Interviewer: A tryptophan sits among phenylalanines and acidic residues on a helical surface of our target, the RNA polymerase sigma-70 factor from Prevotella.

The target sequence is: MPQLDKSILLGLRNGKLKHFEMVFRHYNRWIYNFVFDLLKDAAAAQDITQDVFIQVWNHRENIDSDANFEGYLFTIARNMVYHAVQQEVKRQLYAQQVQYQGHGQDVEYNEADKLLMEEYIMNLSKQLPDMRRQILMLYWKSGLNYREIAECLNISESTVATQIQRSLKFIRSKID

The starting design, a 74-residue minibinder, is: MKEKFRKILKKIIKELDNFLDSFNKITKGKKKLRGKFYFLMFILIKLLRTLVRLFGDDSFKKKTGKLIKKFFKN

This is the structural model for those sequences.
Amino acid sequence: MPQLDKSILLGLRNGKLKHFEMVFRHYNRWIYNFVFDLLKDAAAAQDITQDVFIQVWNHRENIDSDANFEGYLFTIARNMVYHAVQQEVKRQLYAQQVQYQGHGQDVEYNEADKLLMEEYIMNLSKQLPDMRRQILMLYWKSGLNYREIAECLNISESTVATQIQRSLKFIRSKID
Amino acid sequence: MKEKFRKILKKIIKELDNFLDSFNKITKGKKKLRGKFYFLMFILIKLLRTLVRLFGDDSFKKKTGKLIKKFFKN
């Protein structure tokens, strides 16, 4: 991906709306494709793409024109995908809980235990390094395989596998 | 009441589509004006997606999707 001229990034940092247009036009398809590859949802990918650039605008004074701006965009987009996945997991757990409210106690008890266990595992995952946690969440909750995660994060499949194995070993060590 | 809202939403989509078609011509040689209008369109399109998601049907979602693809190309 060709990088933008540093003068355009400086203009964006100084609040020039023309330079916001240039930055959005240059990077929006790359961000959209990254999000769509992770979520497989065109509407969500469009929404998150716009939200990435809204965040860039709102924090424009912190832009370092000499740093890797593509990496900065990637980090924002990855974090938004991660949060979108987390919110979907919470919504699914809540929907299951409501569905079982009028049913037998065994079903409600089992659902309560599942919810507590998943919440416990999610809290343990917060103790993982950010990258390892994000890889685990993509694998566990988004349905992505190792190859898809590796391609989206620009790392090797073996790195993804190693990070997932270490995450699972950590979680297992805390359950005992 | 839903009928009035649908008419307003249809008009908003149509006006944004017309403005996008004319955007380069209207803003030619007017750098400050172009930047302001582009950012306004960006925000309005985001708000439109939210309104269509909350209150629109599948027809509005398809029309809005076409408009957004056009904006991303511009």
């Amino acid at each position: 991906m060709p990088q933008l001229d540093k003068s355009i990034l400086l203009g964006l940092r100084n609040g020039k709306l023309k330079h916001f247009e240039m930055v959005f036009r240059h990077y929006n398809r790359w961000i959209y494709n990254f999000v769509f590859d992770l979520l497989k949802d065109a509407a969500a990918a469009q929404d998150i793409t716009q939200d990435v650039f809204i965040q860039v605008w709102n924090h424009r004074e912190n832009i370092d024109s000499d740093a890797n701006f593509e990496g900065y965009l990637f980090t924002i987009a990855r974090n938004m995908v991660y949060h979108a996945v987390q919110q979907e997991v919470k919504r699914q757990l809540y929907a299951q809980q409501v569905q079982y409210q009028g049913h037998g106690q065994d079903v409600e008890y089992n659902e309560a235990d599942k919810l507590l266990m998943e919440e416990y595992i999610m809290n343990l995952s917060k103790q993982l390094p950010d990258m390892r946690r994000q890889i685990l969440m993509l694998y566990w909750k988004s349905g992505l395989n190792y190859r898809e995660i590796a391609e989206c994060l620009n790392i090797s499949e073996s790195t993804v596998a190693t990070q997932i194995q270490r995450s699972l070993k950590f979680i297992r060590s805390k359950i005992d | 009441m839903k009928e009035k809202f649908r008419k307003i939403l249809k008009k908003i989509i149509k006006e944004l589509d017309n403005f996008l078609d004319s955007f380069n011509k209207i803003t030619k040689g007017k750098k400050k004006l172009r930047g302001k209008f582009y950012f306004l369109m960006f925000i309005l399109i985001k708000l439109l997606r939210t309104l269509v998601r909350l209150f629109g049907d599948d027809s509005f979602k398809k029309k809005t999707g076409k408009l957004i693809k056009k904006f991303f190309k511009n």

How do they meet?

Designer: The binder's second helix runs along the target, from the hydrophobic patch of Trp57, Phe20 and Phe24 to the acidic Asp47 and Asp51. Its third helix adds contacts around target Phe24 and Gln46. All structures and outcomes here come from computed predictions, and none is measured.

Interviewer: The first step changes the binder by K36I/F42R. What happens?

Designer: Binder Lys36 only grazes target Leu17, while Phe42 rests against the target's Phe20, Phe24, Gln50 and Ile54, with a backbone hydrogen bond to Gln50. The pair ranks far lower than the start and has no reliable predicted placement. Putting a charge into a hydrophobic patch is a likely cause, though this step cannot separate the two swaps.

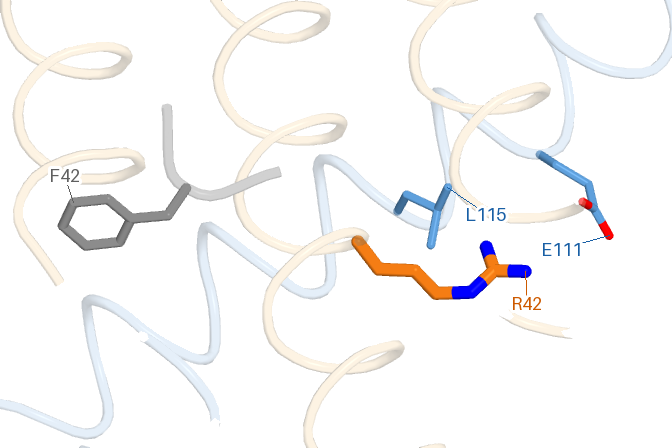
F42R with the old binder overlaid on the new pose, showing the old side chain in gray, the new one in orange and target Glu111 and Leu115 in blue. Each close-up shows one of several predicted models, with close polar atoms joined by dashes; only those that persist from model to model count as bonds in the text.

Interviewer: What about F23W/G65S?

Designer: Phe23, on the binder's first helix, brushes target Glu21, and Gly65, on its third, just reaches target Gln46. This variant scores far below the start, and its position on the target is uncertain. Both swaps add bulk and might crowd their surroundings, but such faint contacts do not explain the result.

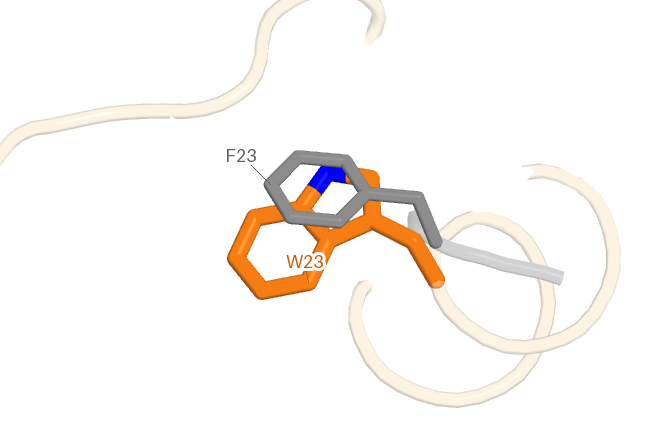
F23W with the old binder overlaid on the new pose and no target residue near enough to draw.

Interviewer: How does G35M/F72Y fare?

Designer: Binder Gly35 lies at the fringe of target Leu17 and Lys18, and binder Phe72 nestles against the target's Phe24, Asn28, Thr49 and Gln50. The calculation strongly disfavors the pair and gives no dependable complex. Methionine may need room that glycine does not, or the tyrosine hydroxyl may be awkward to bury. Either could be responsible.

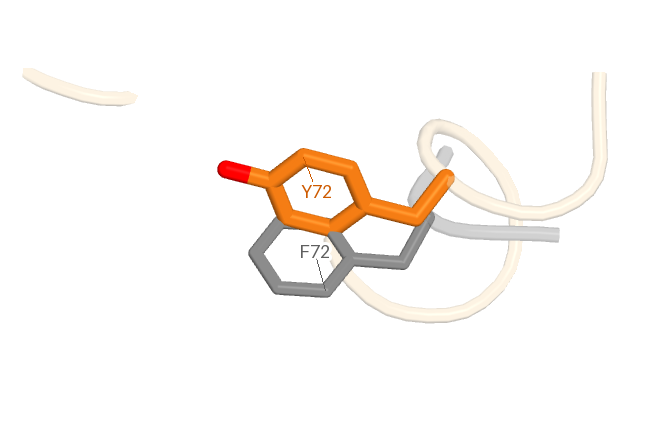
F72Y with the old binder superposed on the new pose and no target residue within drawing range.

Interviewer: And R49Y on its own?

Designer: Binder Arg49 forms a salt bridge with target Asp47 and hydrogen bonds to target Gln46 and the backbone of Ala43. With tyrosine, the design ranks far lower, and its contacts cannot be read with confidence. The swap removes a charge, but it also brings a broad, rigid ring, which may fit poorly against this polar stretch.

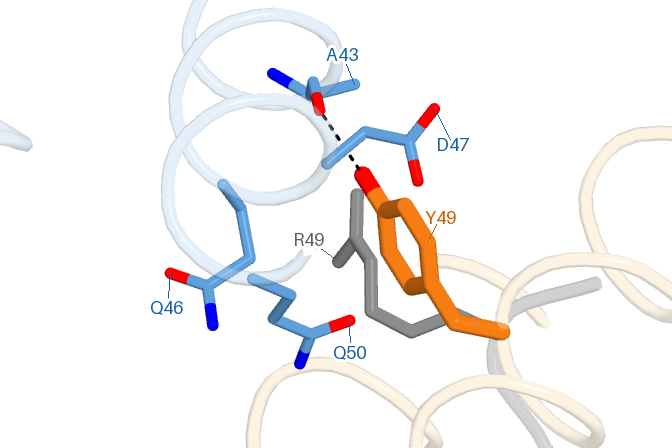
R49Y beside target Ala43, Gln46, Asp47 and Gln50.

Interviewer: What does K46L do?

Designer: Binder Lys46 pairs its charge with target Asp47 and Asp51 while its chain lies along target Gln50 and Ile54. Leucine scores far below it, leaving the pose unresolved. Lysine probably suits this boundary because it offers both a hydrocarbon stem and a positive tip. Leucine supplies hydrocarbon but has nothing for the acids.

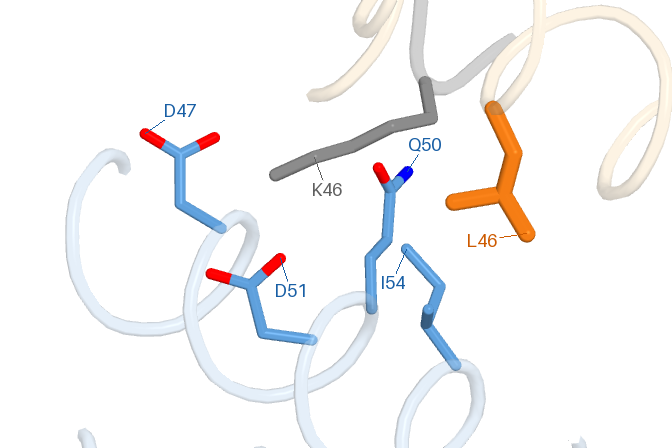
K46L with target Asp47, Gln50, Asp51 and Ile54.

Interviewer: How about Y38Q?

Designer: The ring of binder Tyr38 leans on the target's Glu21, Phe24 and Arg25. Glutamine is heavily disfavored by the calculation, and no trustworthy arrangement emerges. An aromatic ring can cover both a neighboring ring and the carbon stems of charged residues, which a flexible amide probably does less well.

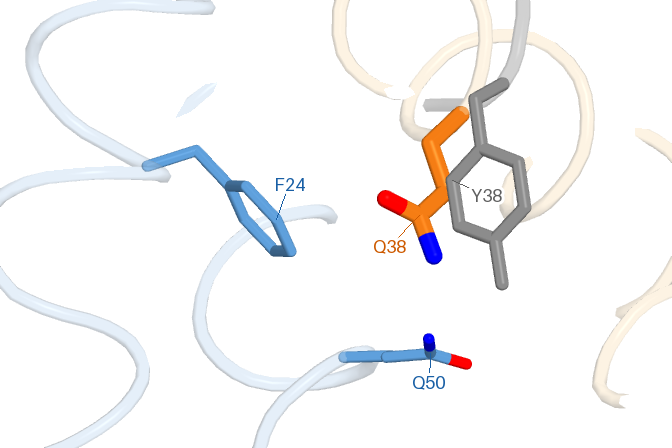
Y38Q with target Phe24 and Gln50, the old binder overlaid on the new pose.

Interviewer: What comes of F71L?

Designer: Binder Phe71, on the third helix, meets target Phe24. The leucine variant ranks far lower than the start, with no clear docking position. Leucine is hydrophobic too, so the reach or flat face of phenylalanine seems to matter here.

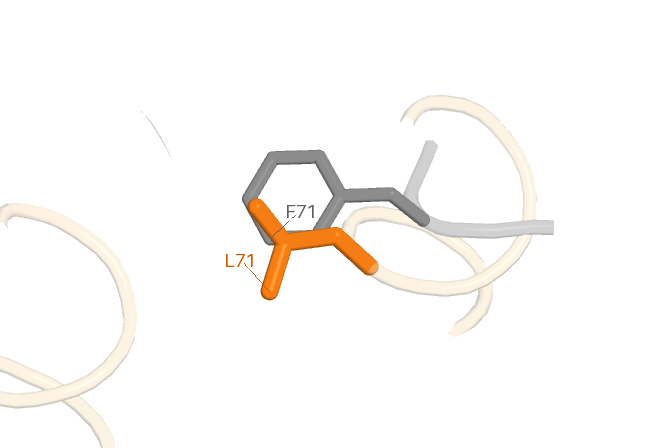
F71L with the old binder superposed on the new pose and no target residue close enough to show.

Interviewer: Where does F42Q land?

Designer: Binder Phe42 sits amid the target's Phe20, Phe24, Gln50 and Ile54. Glutamine scores far below it, and the model cannot place the binder reliably. This isolates position 42 as sensitive in its own right, probably because a polar amide is a poor substitute for a ring among hydrophobic side chains.

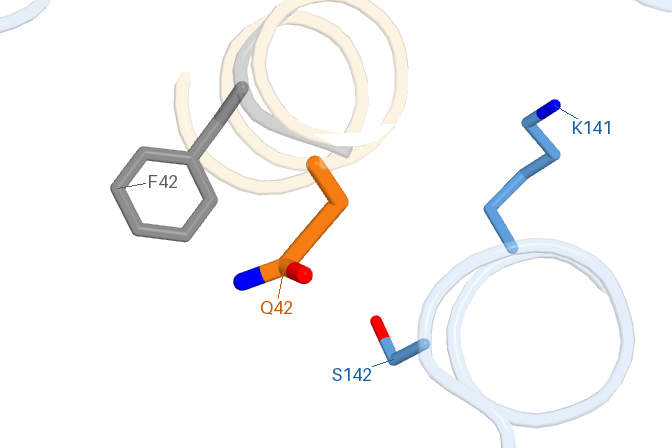
F42Q with target Lys141 and Ser142, the old binder overlaid on the new pose.

Interviewer: And Y38G?

Designer: This removes the binder side chain that covers target Glu21, Phe24 and Arg25. The design ranks far lower, without a credible pose. Glycine would leave that surface uncovered, and its flexibility may also loosen the binder's second helix.

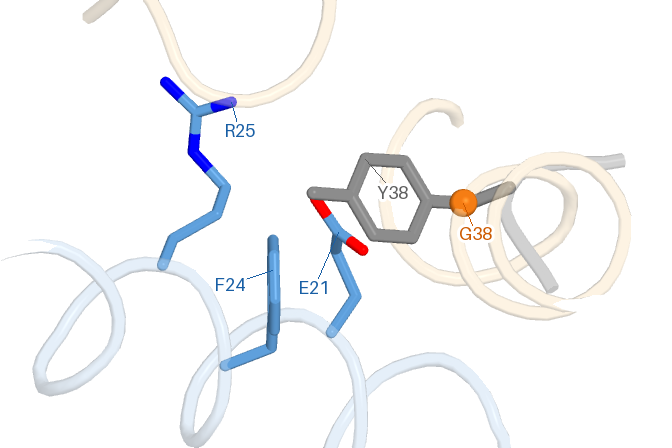
Y38G beside target Glu21, Phe24 and Arg25.

Interviewer: What is the effect of R34Q?

Designer: Binder Arg34 makes a salt bridge with target Glu21, but it also lies near the like charge of target Arg25. Glutamine scores below the start, a plain drop though smaller than those before, and the placement is uncertain. The attraction to the acid may be worth more than any relief from repulsion.

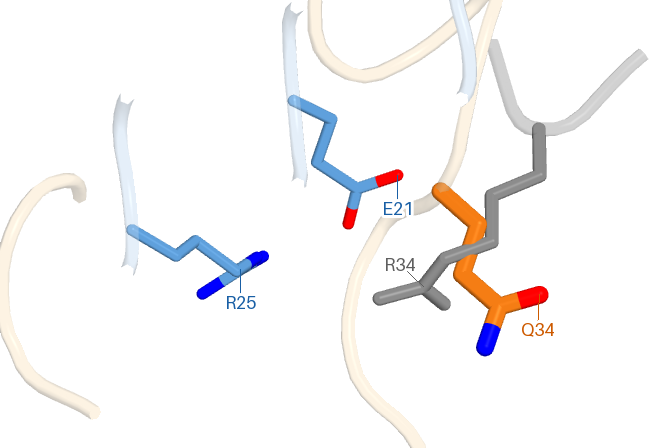
R34Q with target Glu21 and Arg25.

Interviewer: How does F39I/K69T compare?

Designer: Binder Phe39 contacts the target's Trp57, Leu17 and Phe20, whereas binder Lys69 only skims target Gln46. The calculation disfavors this step by a wide margin and yields no convincing interface. I suspect the loss of the ring beside the tryptophan, but neither swap is isolated. Both also introduce beta-branched residues, which tend to suit helices less well.

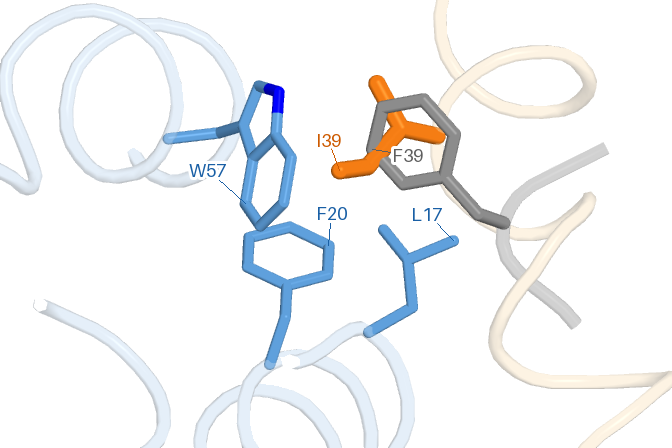
F39I with target Leu17, Phe20 and Trp57.

Interviewer: What about Y38R?

Designer: Binder Tyr38 has an acid, a ring and a base around it in target Glu21, Phe24 and Arg25. Arginine ranks far lower, and its contacts remain undetermined. It could in principle pair with the acid, but it may be repelled by the base. Like glutamine and glycine, it also lacks the aromatic ring.

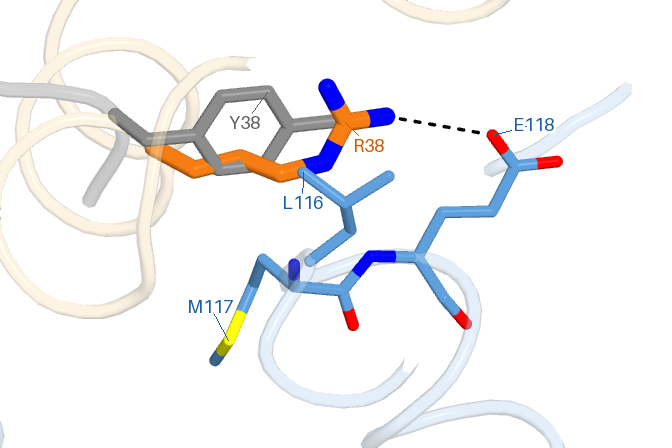
Y38R with target Leu116, Met117 and Glu118, the old binder superposed on the new pose.

Interviewer: And F42L?

Designer: Leucine replaces the binder ring lodged against target Phe20, Phe24 and Ile54. It scores far below the start, with no settled binding geometry. Hydrophobicity alone appears insufficient, perhaps because a smaller, branched side chain cannot span the same patch.

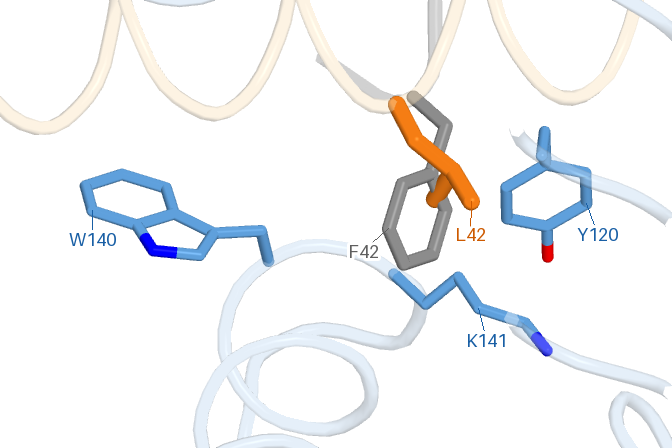
F42L with target Tyr120, Trp140 and Lys141, the old binder overlaid on the new pose.

Interviewer: What happens with I45L/R49S?

Designer: Binder Ile45 has only a glancing contact with target Gln50, while binder Arg49 engages target Ala43, Gln46 and Asp47. The pair ranks far higher and becomes the best design so far, so both swaps carry forward.

Binder Leu45 still only grazes target Gln50, and Ser49 hydrogen bonds to target Asp47. Elsewhere, binder Phe42 reaches target Phe53 and loses its backbone hydrogen bond to Gln50. New backbone hydrogen bonds link binder Gly65 to target Gln46 and binder Phe72 to target Asn28. A small serine may let the helices settle more snugly, and leucine may steady the second helix, but neither swap can take the credit alone.

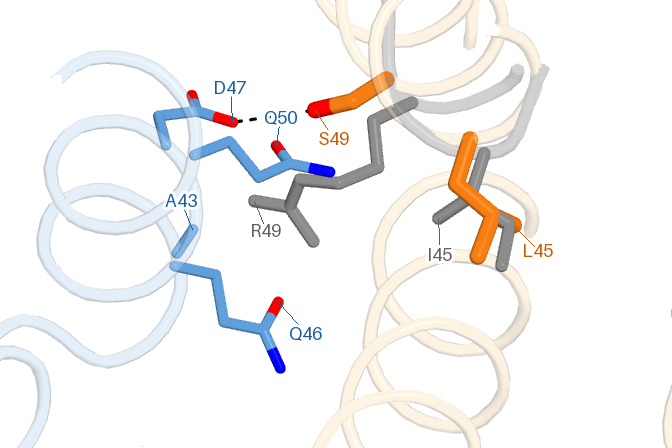
I45L/R49S with target Ala43, Gln46, Asp47 and Gln50.

Interviewer: On that background, how does Y38F fare?

Designer: Binder Tyr38 lies against target Glu21, Phe24 and Arg25, and the swap removes only its hydroxyl. Phenylalanine is favored by the calculation and joins the best design so far. It keeps those neighbors and adds target Phe20, while binder Phe71 and Phe72 gain backbone hydrogen bonds to target Arg25. Given the glutamine, glycine and arginine results, the ring seems to be the useful part, and it may sit deeper without a polar tip.

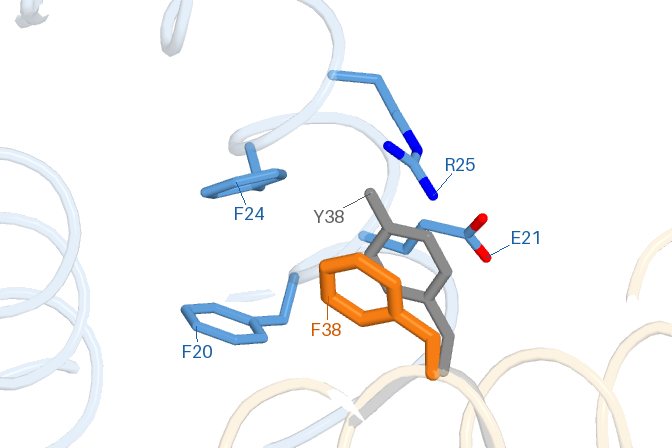
Y38F with target Phe20, Glu21, Phe24 and Arg25.

Interviewer: What does F38Y/F42R give?

Designer: Binder Phe38 contacts target Phe20, Glu21, Phe24 and Arg25, and binder Phe42 now meets target Phe20, Phe24, Gln50, Phe53 and Ile54. The pair scores far below the best design so far and lacks a dependable pose. Restoring tyrosine undoes a favored swap, and arginine probably adds the cost of burying a charge, though their shares are not separated here.

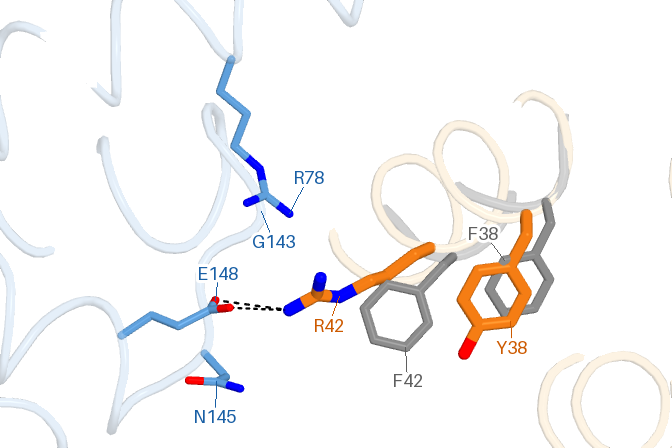
F38Y/F42R with target Arg78, Gly143, Asn145 and Glu148, the old binder superposed on the new pose.

Interviewer: How about F71N?

Designer: Binder Phe71 touches target Phe24 and has a backbone hydrogen bond to target Arg25. Asparagine ranks far lower than the best design so far. It scarcely reaches Arg25, binder Arg34 loses its salt bridge to target Glu21, and binder Gly65 loses its bond to target Gln46. Meanwhile binder Arg53 settles against target Asp47, and binder Lys61 against target Ala43. Taken with the leucine result, this suggests that the ring helps hold the whole binder in position.

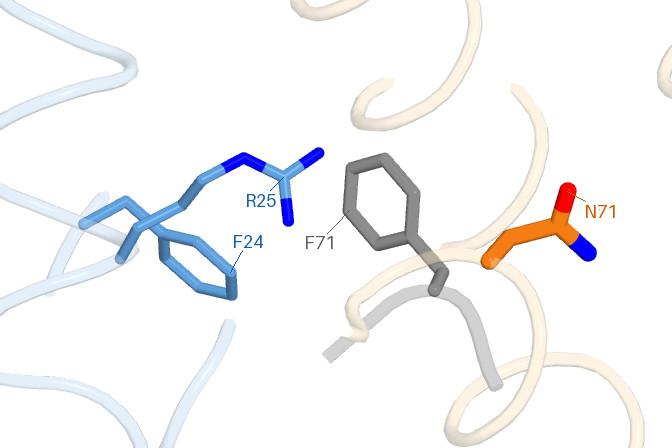
F71N beside target Phe24 and Arg25.

Interviewer: And F42I?

Designer: Binder Phe42 occupies the patch formed by target Phe20, Phe24, Gln50, Phe53 and Ile54. The calculation strongly disfavors isoleucine relative to the best design so far, and offers no reliable contacts. As with leucine, a branched aliphatic side chain probably cannot reproduce the ring's size and shape.

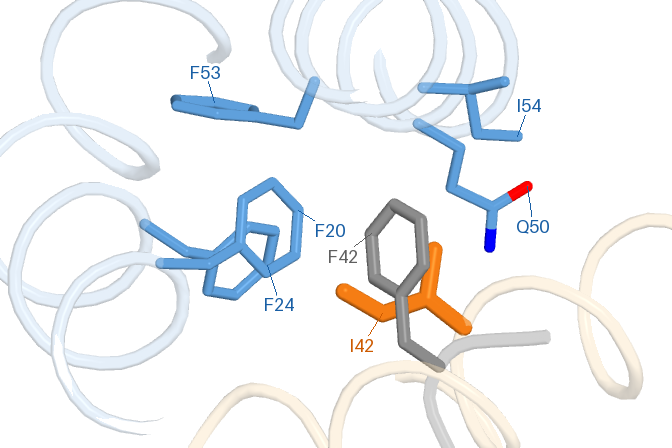
F42I with target Phe20, Phe24, Gln50, Phe53 and Ile54.

Interviewer: Which design ranks highest overall?

Designer: The one carrying Y38F/I45L/R49S, which scores far above the start and has a confidently predicted interface.

Its sequence is: MKEKFRKILKKIIKELDNFLDSFNKITKGKKKLRGKFFFLMFILLKLLSTLVRLFGDDSFKKKTGKLIKKFFKN

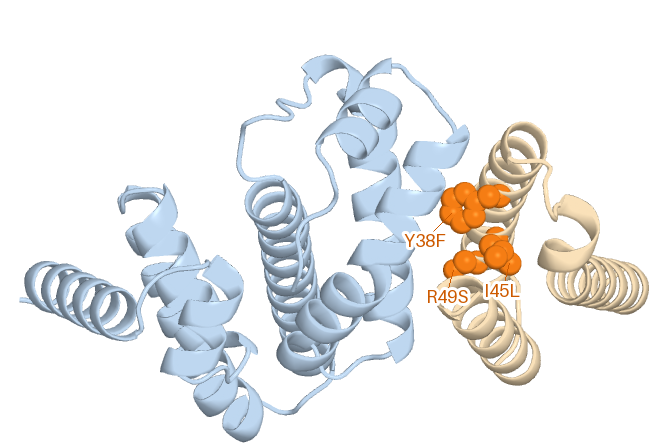
The whole final complex, with the target in pale blue, the binder in pale orange and side chains that differ from the start as orange spheres.

Interviewer: So what does this target want from a binder?

Designer: The predictions favor phenylalanines at binder positions 38, 42 and 71, gathered around target Phe24, and single swaps support each. Binder Phe39, beside target Trp57, and binder Phe72 extend that aromatic face, although the evidence for them comes from paired swaps.

Around the rings, the predictions favor positive side chains facing acids: binder Arg34 toward target Glu21, and binder Lys46 toward target Asp51. Binder Arg53 also pairs with target Asp47, but no swap tests it. At binder position 49, a small hydrogen-bonding serine is favored in combination with Leu45, even at the cost of a salt bridge.

The changes to avoid, by these predictions, are replacing the central rings with aliphatic, polar or charged side chains or with glycine, removing the charge at 34 or 46, and placing a bulky ring at 49.